Researcher: The target is the replication-relaxation protein from Thomasclavelia, possibly one domain of it.

Target sequence: MGNHNRPKIDQDDIELMKKIGRHNFVDMIYVYRFYKVNCKKRTVNDRINQLANYNYLNVIKTFIPPEYTATQETVYKIISLGSRGIELMKNLGENIESNLGALKNASSYRMYHQAQVSTVCDQLELSFKESSSKYEVAQILNEKEAFLEEVSNMPDAIILFRPKSEYITNNREMYIVVFVELERSYASFKRVKSKMLGYENAIKDKVYVKKIGLPIIDQRVLFVSQTDGQFQTIKDKIVETDYDGIGVLMAKYSEVCNNPTDRIYINPKNNNNYKLLSNLENQ

Starting binder: MNIIELHNEILELGPENFPLEELKKEYKKELENNKDVDDIVMDLIFIAVYLLDYEEKRQEVIDFIYEILKEYGREDEIESVDEYIELMLKEAEQ

Co-folded model of the target and the binder:
Amino acid sequence: MGNHNRPKIDQDDIELMKKIGRHNFVDMIYVYRFYKVNCKKRTVNDRINQLANYNYLNVIKTFIPPEYTATQETVYKIISLGSRGIELMKNLGENIESNLGALKNASSYRMYHQAQVSTVCDQLELSFKESSSKYEVAQILNEKEAFLEEVSNMPDAIILFRPKSEYITNNREMYIVVFVELERSYASFKRVKSKMLGYENAIKDKVYVKKIGLPIIDQRVLFVSQTDGQFQTIKDKIVETDYDGIGVLMAKYSEVCNNPTDRIYINPKNNNNYKLLSNLENQ
Amino acid sequence: MNIIELHNEILELGPENFPLEELKKEYKKELENNKDVDDIVMDLIFIAVYLLDYEEKRQEVIDFIYEILKEYGREDEIESVDEYIELMLKEAEQ
Repeated sequence: MGNHNRPKIDQDDIELMKKIGRHNFVDMIYVYRFYKVNCKKRTVNDRINQLANYNYLNVIKTFIPPEYTATQETVYKIISLGSRGIELMKNLGENIESNLGALKNASSYRMYHQAQVSTVCDQLELSFKESSSKYEVAQILNEKEAFLEEVSNMPDAIILFRPKSEYITNNREMYIVVFVELERSYASFKRVKSKMLGYENAIKDKVYVKKIGLPIIDQRVLFVSQTDGQFQTIKDKIVETDYDGIGVLMAKYSEVCNNPTDRIYINPKNNNNYKLLSNLENQ
Repeated sequence: MNIIELHNEILELGPENFPLEELKKEYKKELENNKDVDDIVMDLIFIAVYLLDYEEKRQEVIDFIYEILKEYGREDEIESVDEYIELMLKEAEQ
């Protein structure tokens, strides 16, 4: 059924849909942060609704996450690709096939969790690109791509950093891996311990190096928490695991989103602040 | 119905008319379909926080969480769930 009022898709729309196809889910906070940032929120809202009305996007309503607090609103919006968005991305040669099952079967919490991981990853990518850091993001692996089968750990994402071209030495790129863990769940000690043991074994046996197939020279696990209370709860449990042989950093979600290249990352064993890619002593 | 349709129905009915039995039915179907128990528990926690002013109904959802954790041999996580819910309720109340 043809419609002469079908929206004209501009380059910003294409870039947004590519990002959503890579991430599966984003929220409206992500949209305001990375899409048409010079436009008023009302203009952005109207455009998102128009794209949804024509099936380029899906707008999914669910419960407001508790940490967005103090509002009278009970509705939270998650954005995914609609059927026309999927078709467009495939026609442009975007590889979204590994994510299609997740689009169909995700729980409400999974969509929310993925949306926040998407924001963390893309903010890190943007901020490192724009900063004076000698590193840039080379690649982001989503949850399915990041799965460490040998140790049964599923990082929320893996971010690969490489030196910017002006800092490359010895004619070889050298990568630093960041395993992202956005910890928003009730995280029992037993579950935290299991995860830390998995990372200990993965690092000891270099499981991620074989999987990724790039010259990786360093790694760390980044735990991201939403609030001060969540941060402290997870930190206490991580320290209690008495982990060894892992570079661990912790940060609050808001700090990662606003100041990701600064010394906002805390080593839970010594409580010192670091930059994300600082040399870390094993603690 | 699917979980998103359930959530829309809950939001439309409001907490006064909270459909507990339908909630339990649909989430039990998710568990039967091998959906991640952690994700299901977290969905239910968000719903419990939505019921922050309706203590009796909130406790019914929390009791359902306990039932699920016991069924899956995860009873030792109940204290962590209680601590997390208390934290989330504080954050929701500003």

Modeller: All structures and binding changes here are computed predictions, not observations.

Researcher: The first candidate swaps binder Ile10 to Leu, Leu11 to Phe, Asp39 to His and Gln94 to His. On the target, the first two touch Phe63, Asp39 pairs with Arg110, and Gln94 has no steady partner.

Modeller: It ranks lower than the start. Phe11 shifts to target Lys61 and Val75, and position 39 loses its salt bridge; either may contribute.

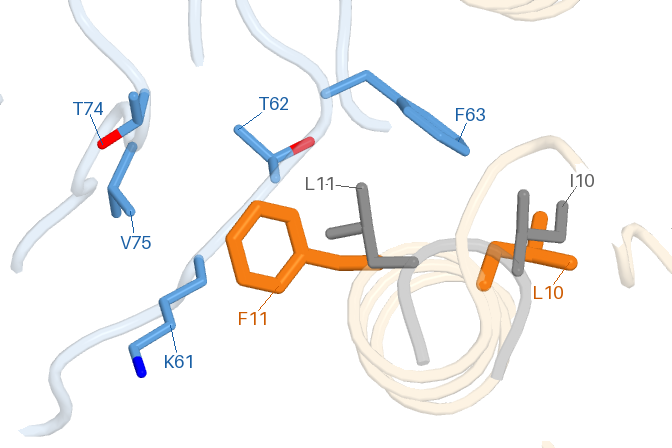
Leu11 to Phe and Ile10 to Leu near target Lys61, Phe63 and Val75, with old side chains gray, new ones orange and target residues blue. Here and below, any dashes link polar atoms that lie close in one sampled model; the text follows the consensus of the predictions, so the two can differ.

Researcher: What about Asp43 to Phe with Ala92 to Asp? Asp43 hydrogen-bonds to target Tyr109's backbone, while Ala92 grazes target Pro66.

Modeller: The modelled interface deteriorates sharply, with no reliable placement of the binder. Phenylalanine cannot make that hydrogen bond, a plausible cause.

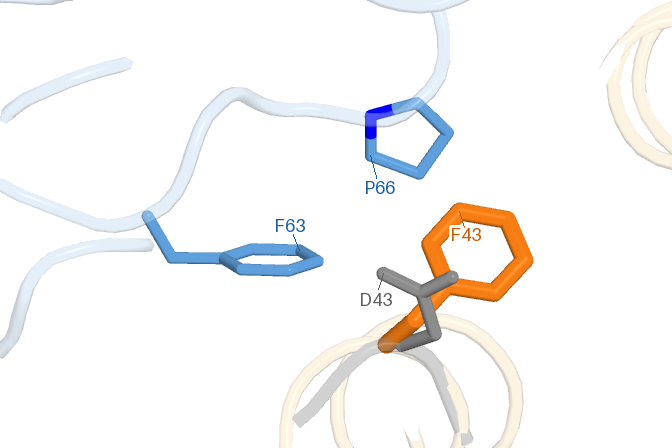
Asp43 to Phe near target Phe63 and Pro66, with the old binder overlaid on the new pose.

Researcher: Asp36 to Glu, Phe46 to Arg, Asp76 to Glu and Val81 to Leu? The aspartates pair with target Arg110 and Lys190, Phe46 nestles among target Pro65, Pro66, Tyr109 and Tyr112, and Val81 touches target Tyr186.

Modeller: This is inferior by the score. Both salt bridges disappear, and Arg46 trades most of the ring's packing for hydrogen bonds, probably a poor exchange in a largely nonpolar pocket.

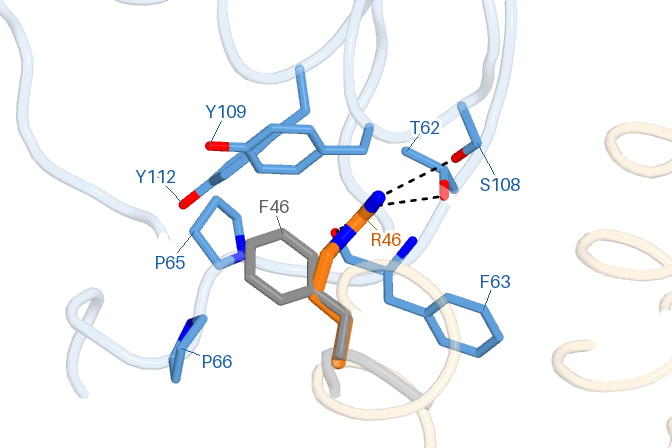
Phe46 to Arg among target Pro65, Pro66, Tyr109 and Tyr112.

Researcher: Tyr84 to Glu, with the free Gln94 to Tyr? Tyr84 lies along target Arg184, Ser185 and Tyr186.

Modeller: The pair is predicted to destabilize the complex. Glu84 hydrogen-bonds to target Ser185 and Gln230, which may not replace a broad aromatic face.

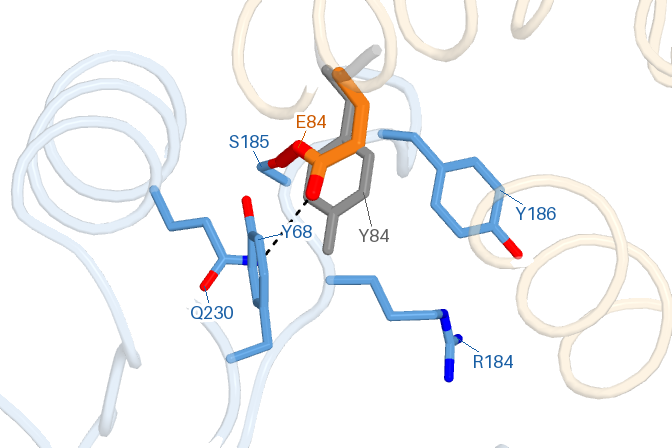
Tyr84 to Glu beside target Arg184, Ser185, Tyr186 and Gln230.

Researcher: Lys35 to Glu, Phe46 to Asp, Tyr50 to Arg and Glu91 to Gln? Their respective target partners include Asn105, the proline-tyrosine pocket, Phe63 and Thr227.

Modeller: That ranks far lower. Glu35 loses contact, and Asp46 retains only target Pro66. A short, charged side chain probably leaves the pocket underfilled.

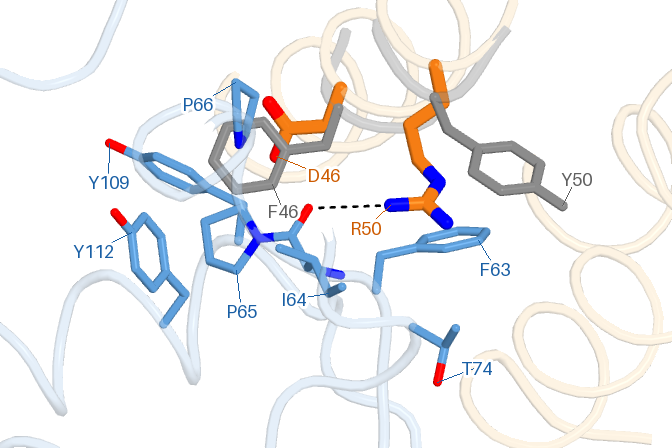
Phe46 to Asp and Tyr50 to Arg near target Phe63, Pro66 and Tyr109.

Researcher: Val41 to Ala, Glu77 to Phe, Tyr84 to Gln and Ala92 to Ser? The first three surround target Tyr186, and Ala92 skims target Pro66.

Modeller: By the model, binding is much less likely. Ala41 loses contact and Gln84 hardly reaches the target, suggesting that Tyr186 is too loosely held.

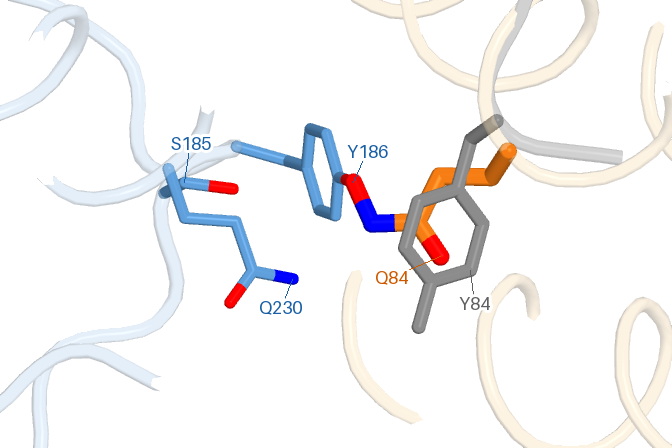
Tyr84 to Gln near target Ser185, Tyr186 and Gln230, with the old binder overlaid on the new pose.

Researcher: Asp43 to Ser, Phe46 to Tyr, Asp76 to Lys and Gln94 to Thr? The first two meet target Tyr109, Asp76 pairs with target Lys190, and Gln94 is free.

Modeller: It is far inferior by the score, and the binder sits differently. Tyr46 takes over the backbone hydrogen bond from position 43, and the salt bridge goes. The added hydroxyl may favor another arrangement.

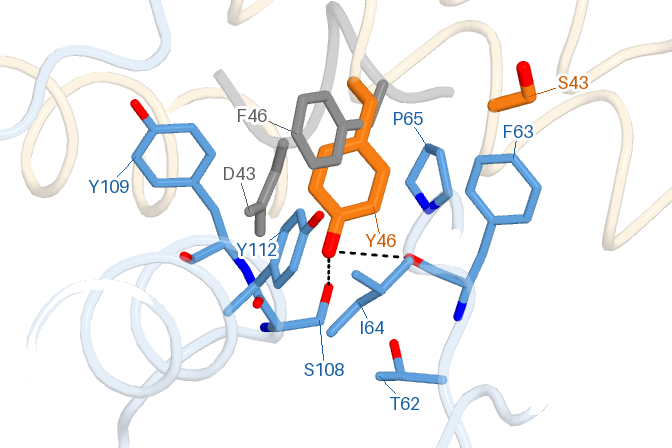
Phe46 to Tyr and Asp43 to Ser near target Phe63, Ser108 and Tyr109.

Researcher: His7 to Asn, Asn8 to Gln, Tyr84 to Phe and Glu91 to Gly? On the target, His7 bonds to Thr62, Asn8 grazes Lys61, Tyr84 bonds to Arg184's backbone, and Glu91 bonds to Thr227 near the like-charged Glu67.

Modeller: This ranks higher and becomes the running best. Asn7 hydrogen-bonds to target Ser108, and Gln8 to target Lys61's backbone. Phe84 still covers target Ser185 and Tyr186, so the hydroxyl appears dispensable, though no swap can be credited alone.

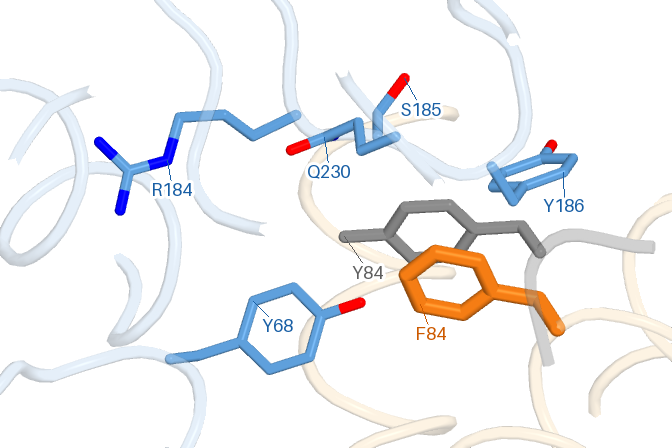
Tyr84 to Phe beside target Arg184, Ser185 and Tyr186.

Researcher: From there, Gln8 to Asn, Asp43 to Tyr, Tyr50 to Ile and Glu77 to Pro? The first two bond to target backbone, Tyr50 touches target Phe63, and Glu77 holds target Tyr186 and Lys190.

Modeller: The modelled interface deteriorates severely, leaving no dependable pose. Losing Asp43's hydrogen bonds and putting proline in a helix are both suspects.

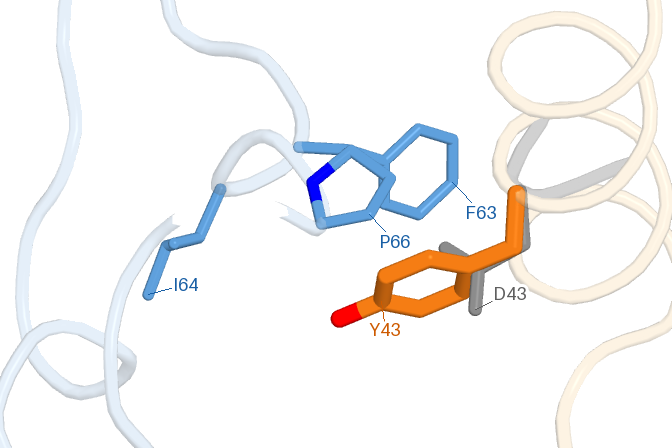
Asp43 to Tyr near target Phe63, Ile64 and Pro66, with the old binder overlaid on the new pose.

Researcher: Lys35 to Arg and Tyr50 to Gly? They rest against target Asn105 and Phe63, respectively.

Modeller: The ranking is essentially unchanged, so the running best stays. Arg35 bonds to the backbone of target Asn105 and Ala106, while Gly50 loses contact. These effects may cancel, or both be small.

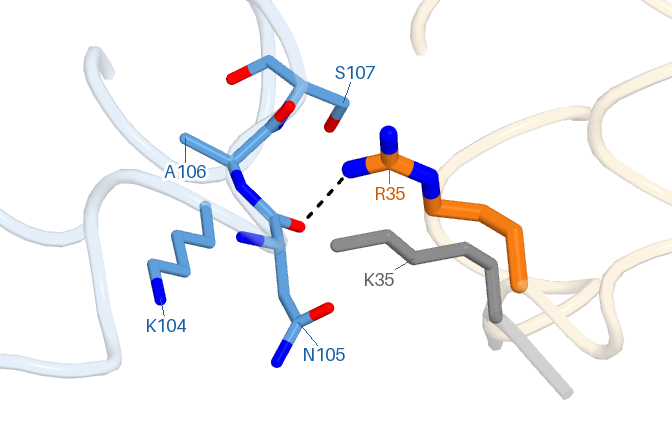
Lys35 to Arg beside target Asn105 and Ala106.

Researcher: Asp38 to Thr and Tyr50 to Gln? Asp38 pairs with target Arg191, and Tyr50 touches target Phe63.

Modeller: They are predicted to destabilize the complex greatly. Thr38 touches target Tyr186, and Gln50 adds a bond to target Ile64's backbone. Since the previous candidate tolerated losing Tyr50, the broken salt bridge seems the likelier cause.

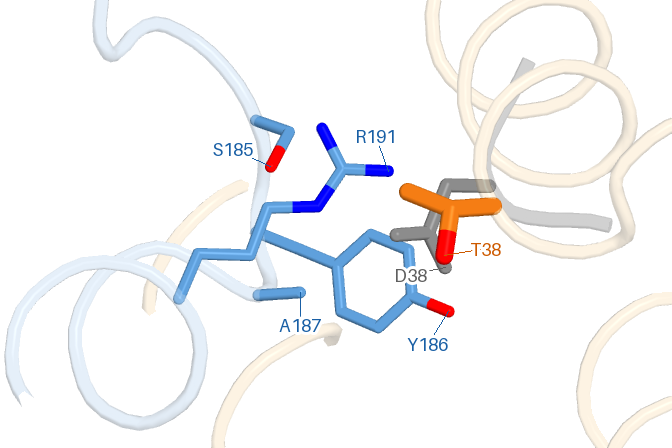
Asp38 to Thr near target Tyr186 and Arg191.

Researcher: Val41 to Ala, Met42 to Ser, Tyr50 to Val and Glu77 to Tyr? Tyr50 meets target Phe63 and the others target Tyr186, with Met42 also reaching target Tyr109.

Modeller: It ranks far lower, and its placement is uncertain. Shrinking Val41 and Met42 probably removes central hydrophobic packing.

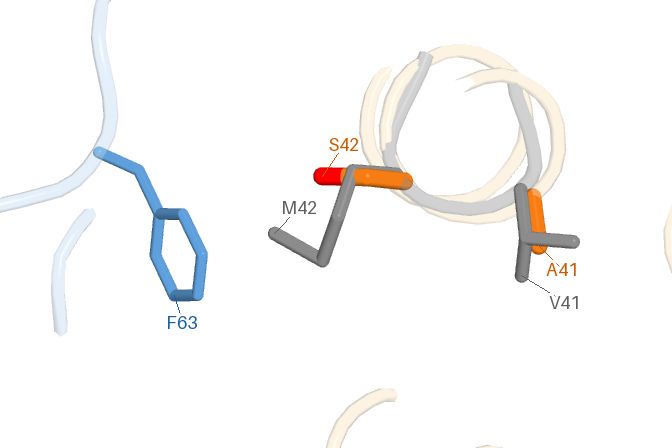
Met42 to Ser and Val41 to Ala with target Phe63, the old binder overlaid on the new pose.

Researcher: Lys35 to Ile and Met88 to Ser? Lys35 touches target Asn105, and Met88 now lies against target Pro65 and Tyr68.

Modeller: The modelled interface improves, and both swaps carry forward. Ile35 keeps its neighbor, and Ser88 hydrogen-bonds to target Tyr68, which may help. Binder Glu77 also leaves target Tyr186 and Lys190 for Arg191, blurring the explanation.

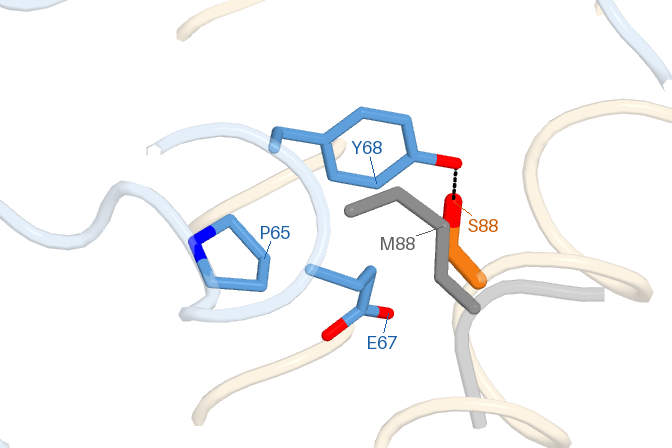
Met88 to Ser near target Pro65 and Tyr68.

Researcher: Gln8 to Glu, Asp39 to Tyr, Ser80 to Asp and Gly91 back to Glu? On the target, Gln8 bonds to Lys61, Asp39 pairs with Arg110 and Arg184, Ser80 touches Tyr186, and Gly91 grazes Glu67.

Modeller: Superior by the score, this becomes the running best. Glu8 loses the hydrogen bond, but Tyr39 lies against target Tyr109 and Arg110, Asp80 pairs with target Lys237, and Glu91 with target Arg184. Ring packing and new salt bridges plausibly outweigh the losses.

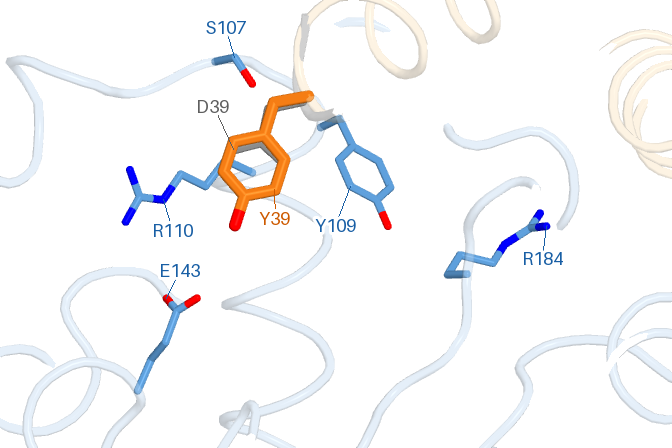
Asp39 to Tyr near target Tyr109, Arg110 and Arg184.

Researcher: Asn7 to Leu, Phe46 to Leu, Asp80 to Tyr and Ser88 to Met? Their respective target partners now include Ser108, the proline-tyrosine pocket, Lys237 and Pro66.

Modeller: The model makes this much less likely to bind. Leu46 reaches only target Tyr109, Leu7 loses a hydrogen bond, and the salt bridges from binder positions 80 and 91 vanish. These losses probably add up.

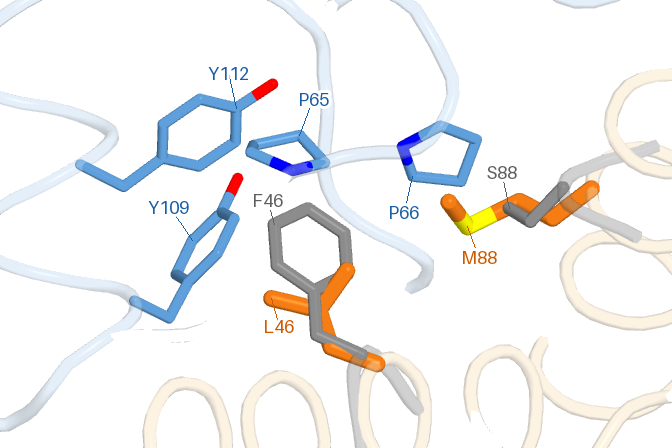
Phe46 to Leu and Ser88 to Met near target Pro65, Pro66, Tyr109 and Tyr112.

Researcher: Asp38 to Ala, Tyr39 to Thr, Phe46 to Trp and Arg74 to Tyr? On the target, Asp38 pairs with Arg191, Tyr39 covers Tyr109 and Arg110, Phe46 fills the pocket, and Arg74 bonds to Tyr186.

Modeller: It ranks lower. Trp46 preserves the pocket contacts, but the other new side chains scarcely reach the target, which likely explains the decline.

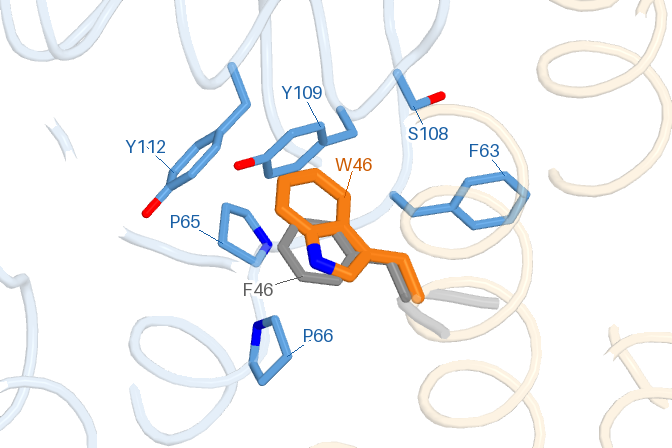
Phe46 to Trp among target Pro65, Pro66, Tyr109 and Tyr112.

Researcher: Which design is best overall?

Modeller: The one carrying His7 to Asn, Asn8 to Glu, Lys35 to Ile, Asp39 to Tyr, Ser80 to Asp, Tyr84 to Phe and Met88 to Ser. It ranks far higher than the start, with a confidently predicted interface.

Final binder: MNIIELNEEILELGPENFPLEELKKEYKKELENNIDVDYIVMDLIFIAVYLLDYEEKRQEVIDFIYEILKEYGREDEIEDVDEFIELSLKEAEQ

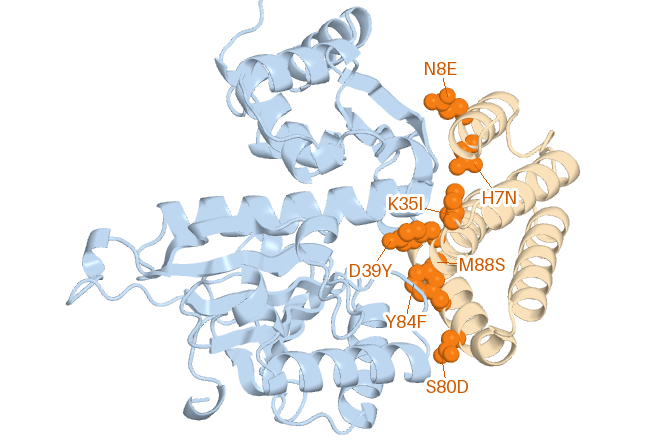
The final complex, with the target pale blue, the binder pale orange and side chains differing from the start as orange spheres.

Researcher: What does this target want from a binder?

Modeller: Swaps come in groups, so individual roles are inferred. The predictions favor a hydrophobic center: binder Phe46 in the target's proline-tyrosine pocket, and binder Val41, Met42 and an aromatic residue at 84 around target Tyr186.

Around that center, they favor binder Asp43 bonding to the backbone of target Ser108 and Tyr109, and Asp38 pairing with target Arg191. A tyrosine at 39, acids at 80 and 91, and small polar residues at 7 and 88 accompany gains, while binder positions 35 and 50 allow some variation.

They disfavor charged or smaller residues at 46, bulky rings at 43, removing the acid at 38, and thinning the packing around target Tyr186.